Mutating an antibody Fv against primosomal replication protein N

The target is primosomal replication protein N from Burkholderiales: MNHVLLSAKIIERKALRYTPAGLPALDLVLEHESEVTEAQQTRKVKLELRALALGDIANRLNRQDTGVPIGITGFLGAPRNGRGVLLHITELNDIV

The starting Fv, numbered sequentially along each chain, is: VH: QVQLQQSGPRLVRPSQTLSLTCAISGDSVSSSFSAWSWIRQSPSRGLEWLGRTVYNSKFHNDYAVSVKSRITVNPDTSRNQFTLQLNSVTPEDTALYYCARHKVLDSRTKEKKYYWGQGTLVTVSS VL: QSALTQPASVSGSPGQSITISCTGTSSNIGGYDEISWYQQHPDKAPKVLLYEVSKRRSGVSSRFSGSKSGNTASLTISGLQAEDQADYHCSSANDGDRWVFGGGTKLTVL

This is the structural model for those sequences.
Amino acid sequence: MNHVLLSAKIIERKALRYTPAGLPALDLVLEHESEVTEAQQTRKVKLELRALALGDIANRLNRQDTGVPIGITGFLGAPRNGRGVLLHITELNDIV
Amino acid sequence: QVQLQQSGPRLVRPSQTLSLTCAISGDSVSSSFSAWSWIRQSPSRGLEWLGRTVYNSKFHNDYAVSVKSRITVNPDTSRNQFTLQLNSVTPEDTALYYCARHKVLDSRTKEKKYYWGQGTLVTVSS
Amino acid sequence: QSALTQPASVSGSPGQSITISCTGTSSNIGGYDEISWYQQHPDKAPKVLLYEVSKRRSGVSSRFSGSKSGNTASLTISGLQAEDQADYHCSSANDGDRWVFGGGTKLTVL
């Protein structure tokens, strides 16, 4: 199972590009803030996360306002160079 | 079922414009998530990708750096074709030119839909 | 000046297995799975054999297989037959959203 549900804001968006096979591709940086319970303690979470969208969802995210909270669904992968994580966005959610 | 039929002159003089046409049957040049490309092949350079057009609400083009200043790929939805224009040709542009379609495989099929035209040998000489 | 390096030629006898290498960098072979192999007989357009490293196009014999390790992709032909004599090309996606090609390998069946 590799499934991420996240509330975030777009804080950086590169220009829409096209893969060699013609898919729209969009590179993003997301900012997430929340409070979670861990071991019965409240913890504040703030992070930046690189993300990628391919296909129709790239077109939707290209039209999305930056700085506005959005709900996203996706999965985590490795970047091409193998360092850190990359969030692959597959859906936008209205619940945020 | 996609077929690509190429046409255009086989001899071009130096400094002129090389112009080739690729007619499409079995699909539309404006179909989503397809790259309509030109590729050439010569003994000295092998296969060389030149550029493409992709439809996503409008046509978006991208070109190889080596020819970027001289190349245009022109889609034509009414004729369902796309053309290559390469300006200011030299004998080094002598090659076998192919048009091609690249598409990401959808979940219903087992393979990528890659189609190539028959090739057009273009000679650039005086 | 090919972006991907292939041996200029390989040879084998009928029934043998041979492997053709295609070496690039982390900016192409190492970072991408959009890697294809093409067979080209004289005076013919290239025909796709494999795509996405190892997936065979419909109608391609299971004698053709592909793999990738690090920055090198490999095409293996088992049970070599006379009709396999052709040029073989590899391609990869790259960081610039382009296709790059190898220089080609001439396979001779002895």
């Amino acid at each position: 199972m590799n499934h991420v549900l996240l509330s975030a804001k777009i804080i950086e968006r590169k220009a829409l590009r096209y893969t060699p096979a013609g898919l729209p591709a969009l590179d993003l940086v997301l900012e997430h803030e929340s409070e979670v319970t861990e071991a019965q303690q409240t913890r504040k979470v703030k992070l930046e996360l690189r993300a990628l969208a391919l296909g129709d969802i790239a077109n939707r995210l290209n039209r999305q306002d930056t700085g506005v909270p959005i709900g996203i669904t996706g999965f985590l992968g490795a970047p091409r160079n193998g360092r850190g994580v990359l969030l692959h966005i597959t859906e936008l959610n209205d619940i945020v | 079922q996609v077929q690509l039929q190429q046409s255009g002159p086989r001899l071009v003089r130096p400094s002129q414009t090389l112009s080739l046409t690729c007619a499409i049957s079995g699909d539309s040049v404006s179909s989503s998530f397809s790259a309509w490309s030109w590729i050439r092949q010569s003994p000295s350079r092998g296969l060389e990708w030149l550029g493409r057009t992709v439809y996503n609400s409008k046509f978006h083009n991208d070109y190889a750096v080596s020819v970027k200043s001289r190349i245009t790929v022109n889609p034509d939805t009414s004729r369902n074709q796309f053309t290559l224009q390469l300006n200011s040709v030299t004998p080094e542009d002598t090659a076998l030119y192919y048009c091609a379609r690249h598409k990401v495989l959808d979940s219903r099929t087992k393979e990528k839909k890659y189609y190539w035209g028959q090739g057009t040998l273009v000679t650039v000489s005086s | 000046q090919s972006a991907l390096t292939q041996p200029a030629s390989v040879s084998g006898s009928p029934g043998q297995s041979i492997t053709i290498s295609c070496t690039g960098t982390s900016s192409n072979i190492g970072g991408y799975d959009e890697i294809s192999w093409y067979q080209q007989h004289p005076d013919k357009a290239p025909k796709v054999l494999l795509y996405e490293v190892s997936k065979r196009r419909s109608g391609v014999s299971s004698r053709f297989s592909g793999s990738k390790s690090g920055n090198t992709a490999s095409l293996t032909i088992s049970g070599l037959q006379a009709e396999d004599q052709a040029d073989y090309h590899c391609s990869s996606a790259n960081d610039g959203d382009r296709w790059v090609f190898g220089g080609g390998t001439k396979l001779t069946v002895l």

The site centers on target residues L16 to P24, where a loop at P20 and A21 joins two strand segments. Nearby are the target's helical D56 and N59 and its loop residues G55, R80 and N81. Every structure and outcome here is a computed prediction, not a laboratory result.

Design 1. The model estimates that light-chain Y32H diminishes binding. In CDR-L1, the tyrosine hydrogen-bonds to target R80 and lies against it. With histidine, the Fv docks differently, and this residue instead bonds to and rests on target D94. The smaller ring may hold the arginine less well. The starting Fv remains the running best.

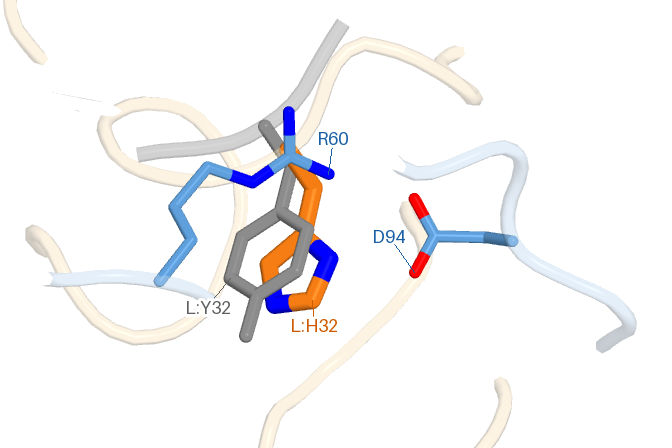
Light-chain Y32H near target R60 and D94, with the old binder overlaid on the new pose, the old side chain gray, the new one orange and target residues blue. Throughout, dashed lines are the polar contacts of just the one model drawn; the text goes by what most predictions agree on, which may be fewer bonds.

Design 2. With heavy-chain R52I in place, the target is predicted to be engaged far worse than by the running best. This CDR-H2 arginine hydrogen-bonds to the backbone of target Y18, whereas the mutant cannot be placed reliably. A short, branched hydrocarbon probably substitutes poorly for a long, charged side chain.

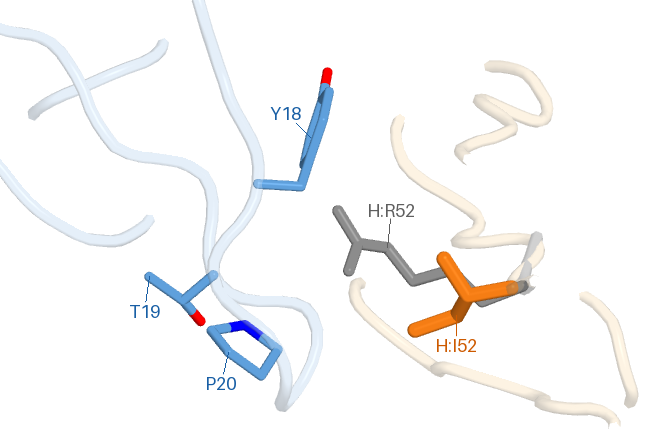
Heavy-chain R52I, overlaid on the earlier pose, near target Y18, T19 and P20.

Design 3. The form carrying heavy-chain H60Y/light-chain Y32H is expected to perform worse than the running best. Heavy-chain H60, in CDR-H2, hydrogen-bonds to and leans on target Y18. The mutant sits differently: heavy-chain Y60 bonds to target K9 and touches P69, while light-chain H32 again trades target R80 for D94. Since Y32H alone changes the pose, the effect of H60Y is unclear.

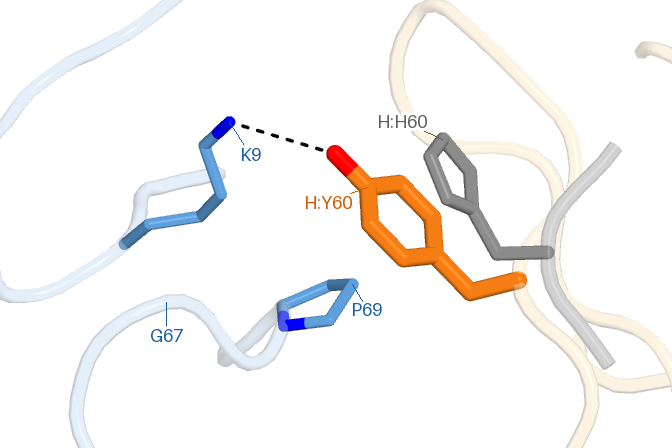
Heavy-chain H60Y near target K9, G67 and P69, with the old binder overlaid on the new pose.

Design 4. Predicted binding with light-chain D97Y/R98T worsens sharply. In CDR-L3, D97 forms a salt bridge with target R17 and contacts Y18 and T19, while light-chain R98 only grazes target P20. No dependable complex emerges for the mutant. Losing the charge pair is a plausible cause, but the mutations are not tested separately.

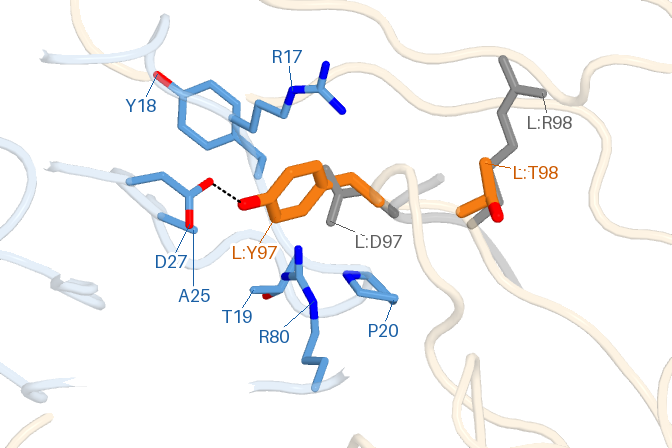
Light-chain D97Y/R98T with target R17 to P20, A25, D27 and R80.

Design 5. If heavy-chain F33L is introduced, the computed verdict is severe impairment. The CDR-H1 phenylalanine covers target L23, P24, G55 and D56, and with leucine the docking becomes uncertain. Both residues are hydrophobic, so this patch seems to need the broad, flat ring.

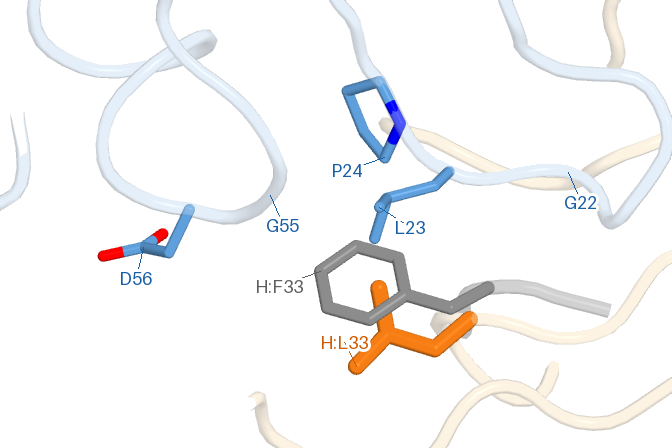
Heavy-chain F33L with target G22, L23, P24, G55 and D56.

Design 6. Light-chain A93W is predicted to make the binder far inferior to the running best. The alanine's methyl group, in CDR-L3, rests against target P20. The mutant has no convincing placement, probably because an indole cannot fit so close to the target loop.

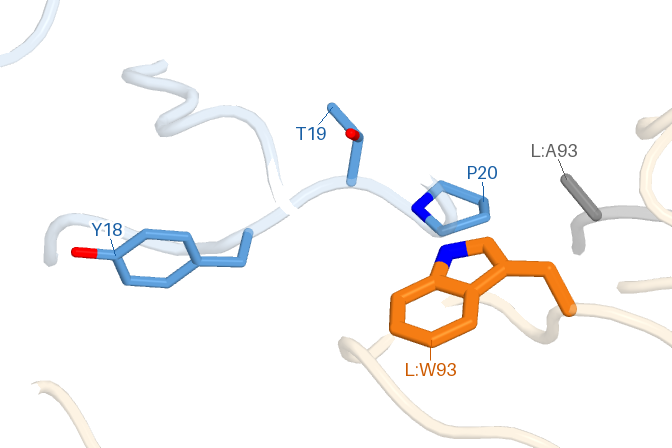
Light-chain A93W with target Y18, T19 and P20.

Design 7. The model estimates that heavy-chain K103G/light-chain R57P boosts binding. Heavy-chain position 103, in CDR-H3, only brushes target A21 before and after, and light-chain position 57, in CDR-L2, has no persistent target contact in either form. Elsewhere, heavy-chain H102 settles against target P20, while light-chain W99 loses its packing and hydrogen bond there. Glycine loosens a backbone and proline restricts it, so loop shape may be responsible, though neither mutation can be credited alone. Both are carried forward.

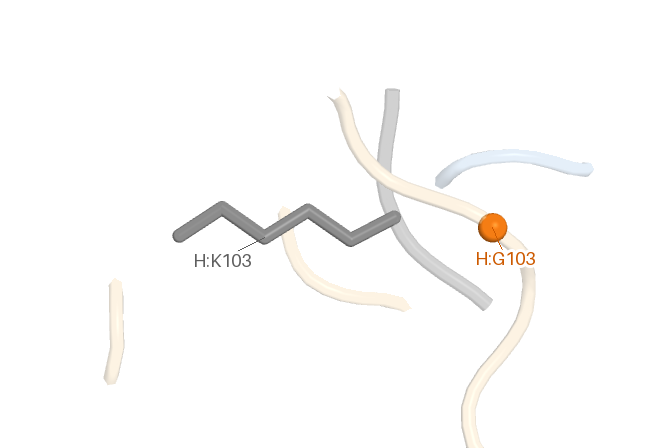
Heavy-chain K103G, with the old binder overlaid on the new pose and no target residue near enough to draw.

Design 8. With heavy-chain V54Y in place, modelled engagement is far worse than for the running best. The CDR-H2 valine fits against target Y18 and G22, and the tyrosine form finds no reliable pose. The space there is probably too tight for a ring.

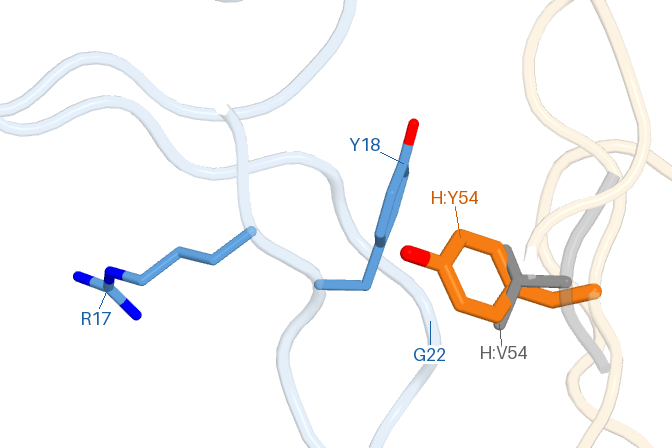
Heavy-chain V54Y, overlaid on the earlier pose, near target R17, Y18 and G22.

Design 9. Against the target, the heavy-chain R52V form is predicted to perform much worse than the running best. Valine cannot supply arginine's hydrogen bond to the target Y18 backbone, and the placement is again doubtful. As with isoleucine, lost length, lost charge or added branching could be responsible.

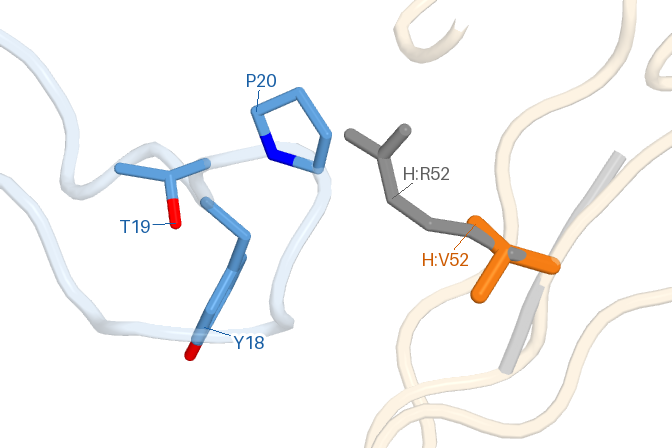
Heavy-chain R52V with target Y18, T19 and P20.

Design 10. Computed binding with heavy-chain S34I improves. Either residue at this CDR-H1 position only skims target A21 and G22. However, neighboring heavy-chain A35 gains a backbone-to-backbone hydrogen bond with target A21, suggesting that isoleucine helps position the loop. Heavy-chain R52 loses its bond to target Y18, so that bond alone is unlikely to explain the arginine's importance. S34I joins the running best.

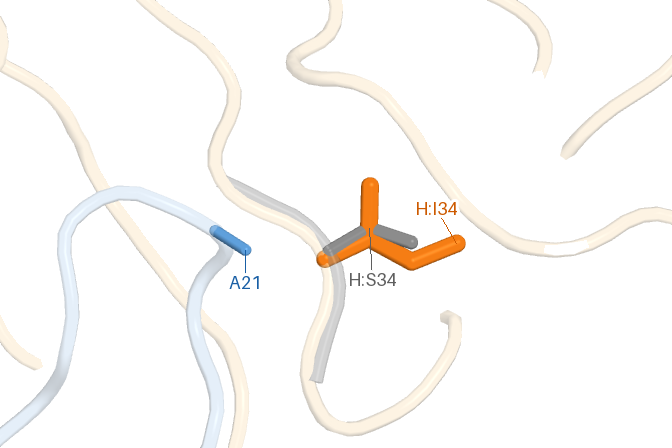
Heavy-chain S34I beside target A21.

Design 11. If light-chain G31P/Y32F is introduced, the predicted verdict is impairment. In CDR-L1, proline presses against target R80, which glycine hardly reaches, while phenylalanine keeps tyrosine's packing on R80 without its hydrogen bond. Light-chain D95 also loses its salt bridge to R80, although heavy-chain R52 regains its bond to target Y18. The polar losses may outweigh the gains, but this pair does not show which mutation matters.

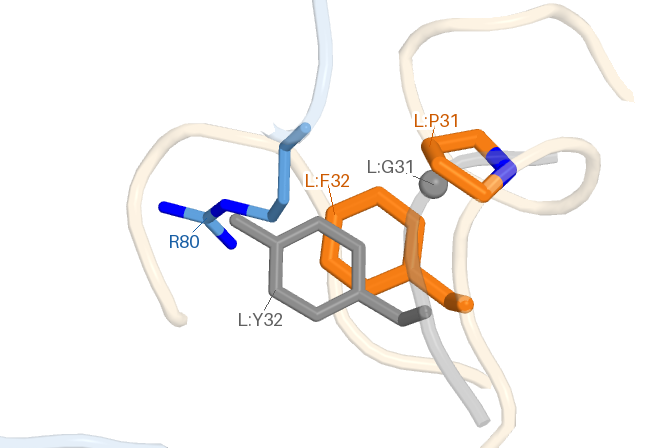
Light-chain G31P/Y32F beside target R80.

Design 12. Heavy-chain H60V is expected to leave the binder on par with the running best. Valine still touches target Y18 but gives up histidine's hydrogen bond, while heavy-chain R52 recovers its bond to that residue's backbone. Either the changes offset each other or packing suffices. The mutation is not kept.

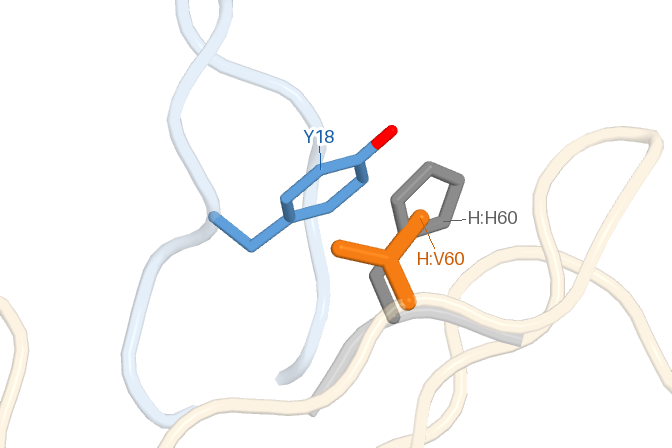
Heavy-chain H60V beside target Y18.

Design 13. The model estimates that heavy-chain H102L boosts binding. The CDR-H3 histidine lies against target P20 and A21, whereas leucine only grazes A21. Light-chain W99 now recovers its packing on target P20 and its hydrogen bond to that backbone. Giving up one contact apparently makes room for a better one, and H102L is carried forward.

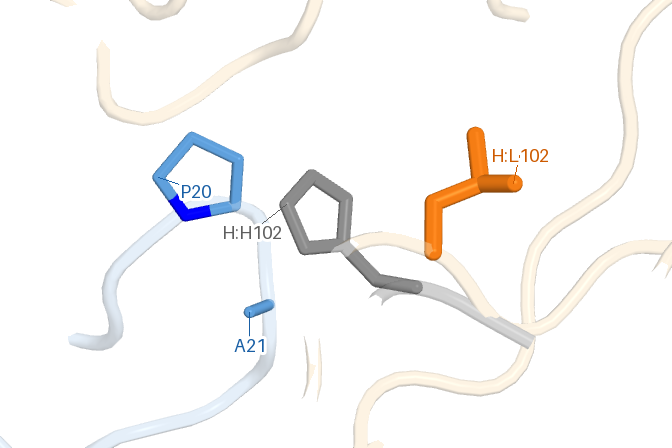
Heavy-chain H102L with target P20 and A21.

Design 14. With heavy-chain H60V in this new background, the target is predicted to be engaged about as well as by the running best. Valine again keeps only the packing on target Y18, this time with no compensating bond elsewhere. The histidine's hydrogen bond therefore looks dispensable. The running best is unchanged.

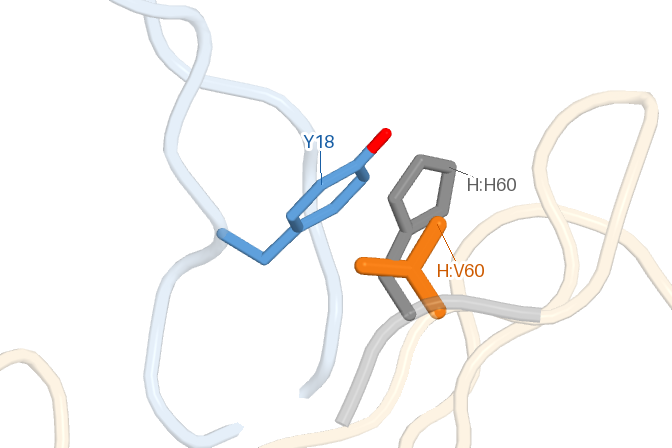
Heavy-chain H60V next to target Y18.

Design 15. The light-chain W99E form is computed to perform worse than the running best. Glutamate at this CDR-L3 position scarcely reaches target P20, and light-chain D97 loses contact with target T19. Tryptophan probably suits the site because it offers both a flat face to the proline ring and an NH donor to its backbone. A carboxylate offers neither.

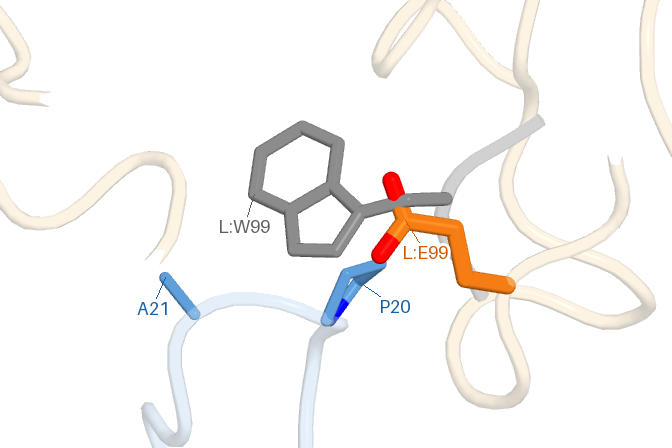
Light-chain W99E with target P20 and A21.

Design 16. Modelled binding with heavy-chain N56L/light-chain Y32W worsens greatly. Heavy-chain N56, in CDR-H2, hydrogen-bonds to target Y18 and N59, while light-chain Y32 by now simply rests on target R80. The mutant yields no trustworthy pose. Removing the amide, enlarging the ring, or both could account for this.

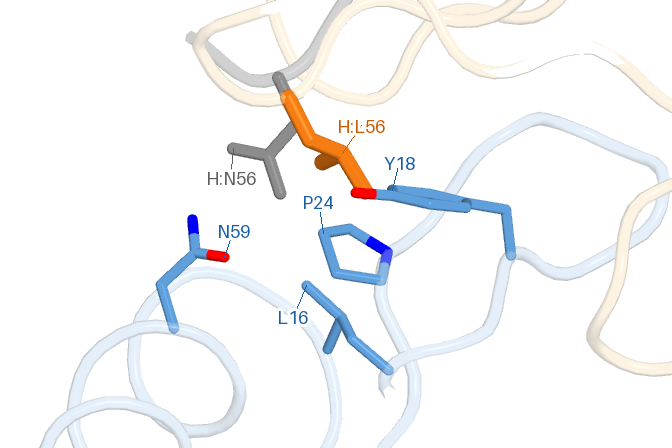
Heavy-chain N56L, overlaid on the earlier pose, near target L16, Y18, P24 and N59.

Design 17. If heavy-chain A35V is introduced, the expected verdict is impairment. This CDR-H1 residue keeps its backbone bond and packing with target A21, and valine also reaches target P20 and G22. The contacts alone do not explain the decline, though the extra methyl groups may crowd the loop.

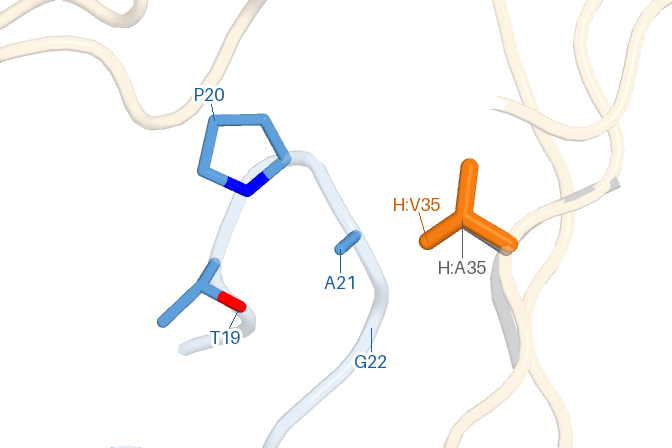
Heavy-chain A35V with target T19 to G22.

Design 18. Light-chain G31P is predicted to leave the binder on par with the running best. Where glycine hardly meets target R80, proline contacts both R80 and N81, and its backbone hydrogen-bonds to R80. These additions bring no clear benefit, and the mutation is not kept. The result points to light-chain Y32F as the likelier liability in design 11, although the backgrounds differ.

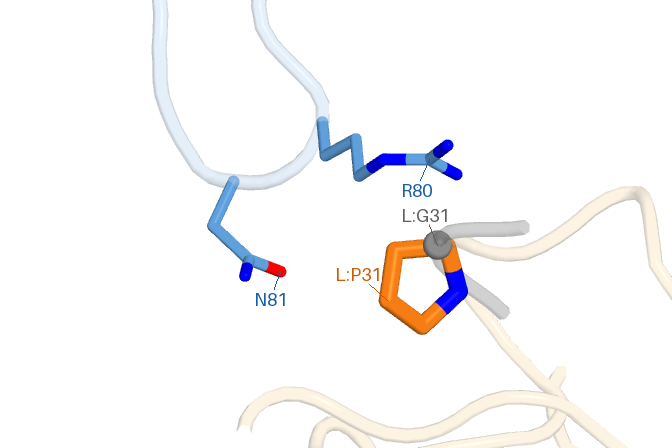
Light-chain G31P with target R80 and N81.

The best overall is design 13, which carries heavy-chain S34I/H102L/K103G and light-chain R57P. It has a confidently modelled interface and is predicted to bind far better than the starting Fv.

Its sequence is: VH: QVQLQQSGPRLVRPSQTLSLTCAISGDSVSSSFIAWSWIRQSPSRGLEWLGRTVYNSKFHNDYAVSVKSRITVNPDTSRNQFTLQLNSVTPEDTALYYCARLGVLDSRTKEKKYYWGQGTLVTVSS VL: QSALTQPASVSGSPGQSITISCTGTSSNIGGYDEISWYQQHPDKAPKVLLYEVSKRPSGVSSRFSGSKSGNTASLTISGLQAEDQADYHCSSANDGDRWVFGGGTKLTVL

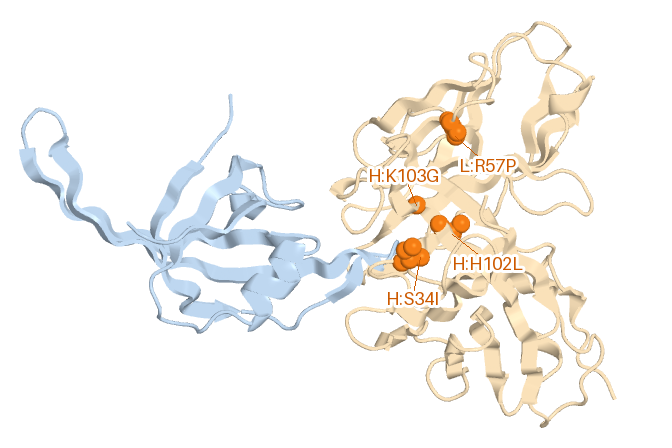
The final complex, with the target pale blue, the binder pale orange and side chains that differ from the start as orange spheres.

The predictions favor a binder that fits closely around the target's P20 loop. That means small side chains at heavy-chain A35 and V54 and light-chain A93, an indole at light-chain W99 against the proline, and an aromatic ring at heavy-chain F33 over target L23 and P24. They also favor keeping arginine at heavy-chain 52. On evidence from paired mutations only, they support an acid at light-chain 97 opposite target R17 and an amide at heavy-chain 56 linking target Y18 and N59. Tyrosine remains the preferred residue at light-chain 32 beside target R80, whereas heavy-chain 60 tolerates valine and light-chain 31 tolerates proline.

The predicted gains come from new residues that touch the target little or not at all, and that seem to help other residues engage it. The changes to avoid are adding bulk at the close-fitting positions, replacing the key aromatic rings, and exchanging heavy-chain R52 for a short, branched hydrophobe.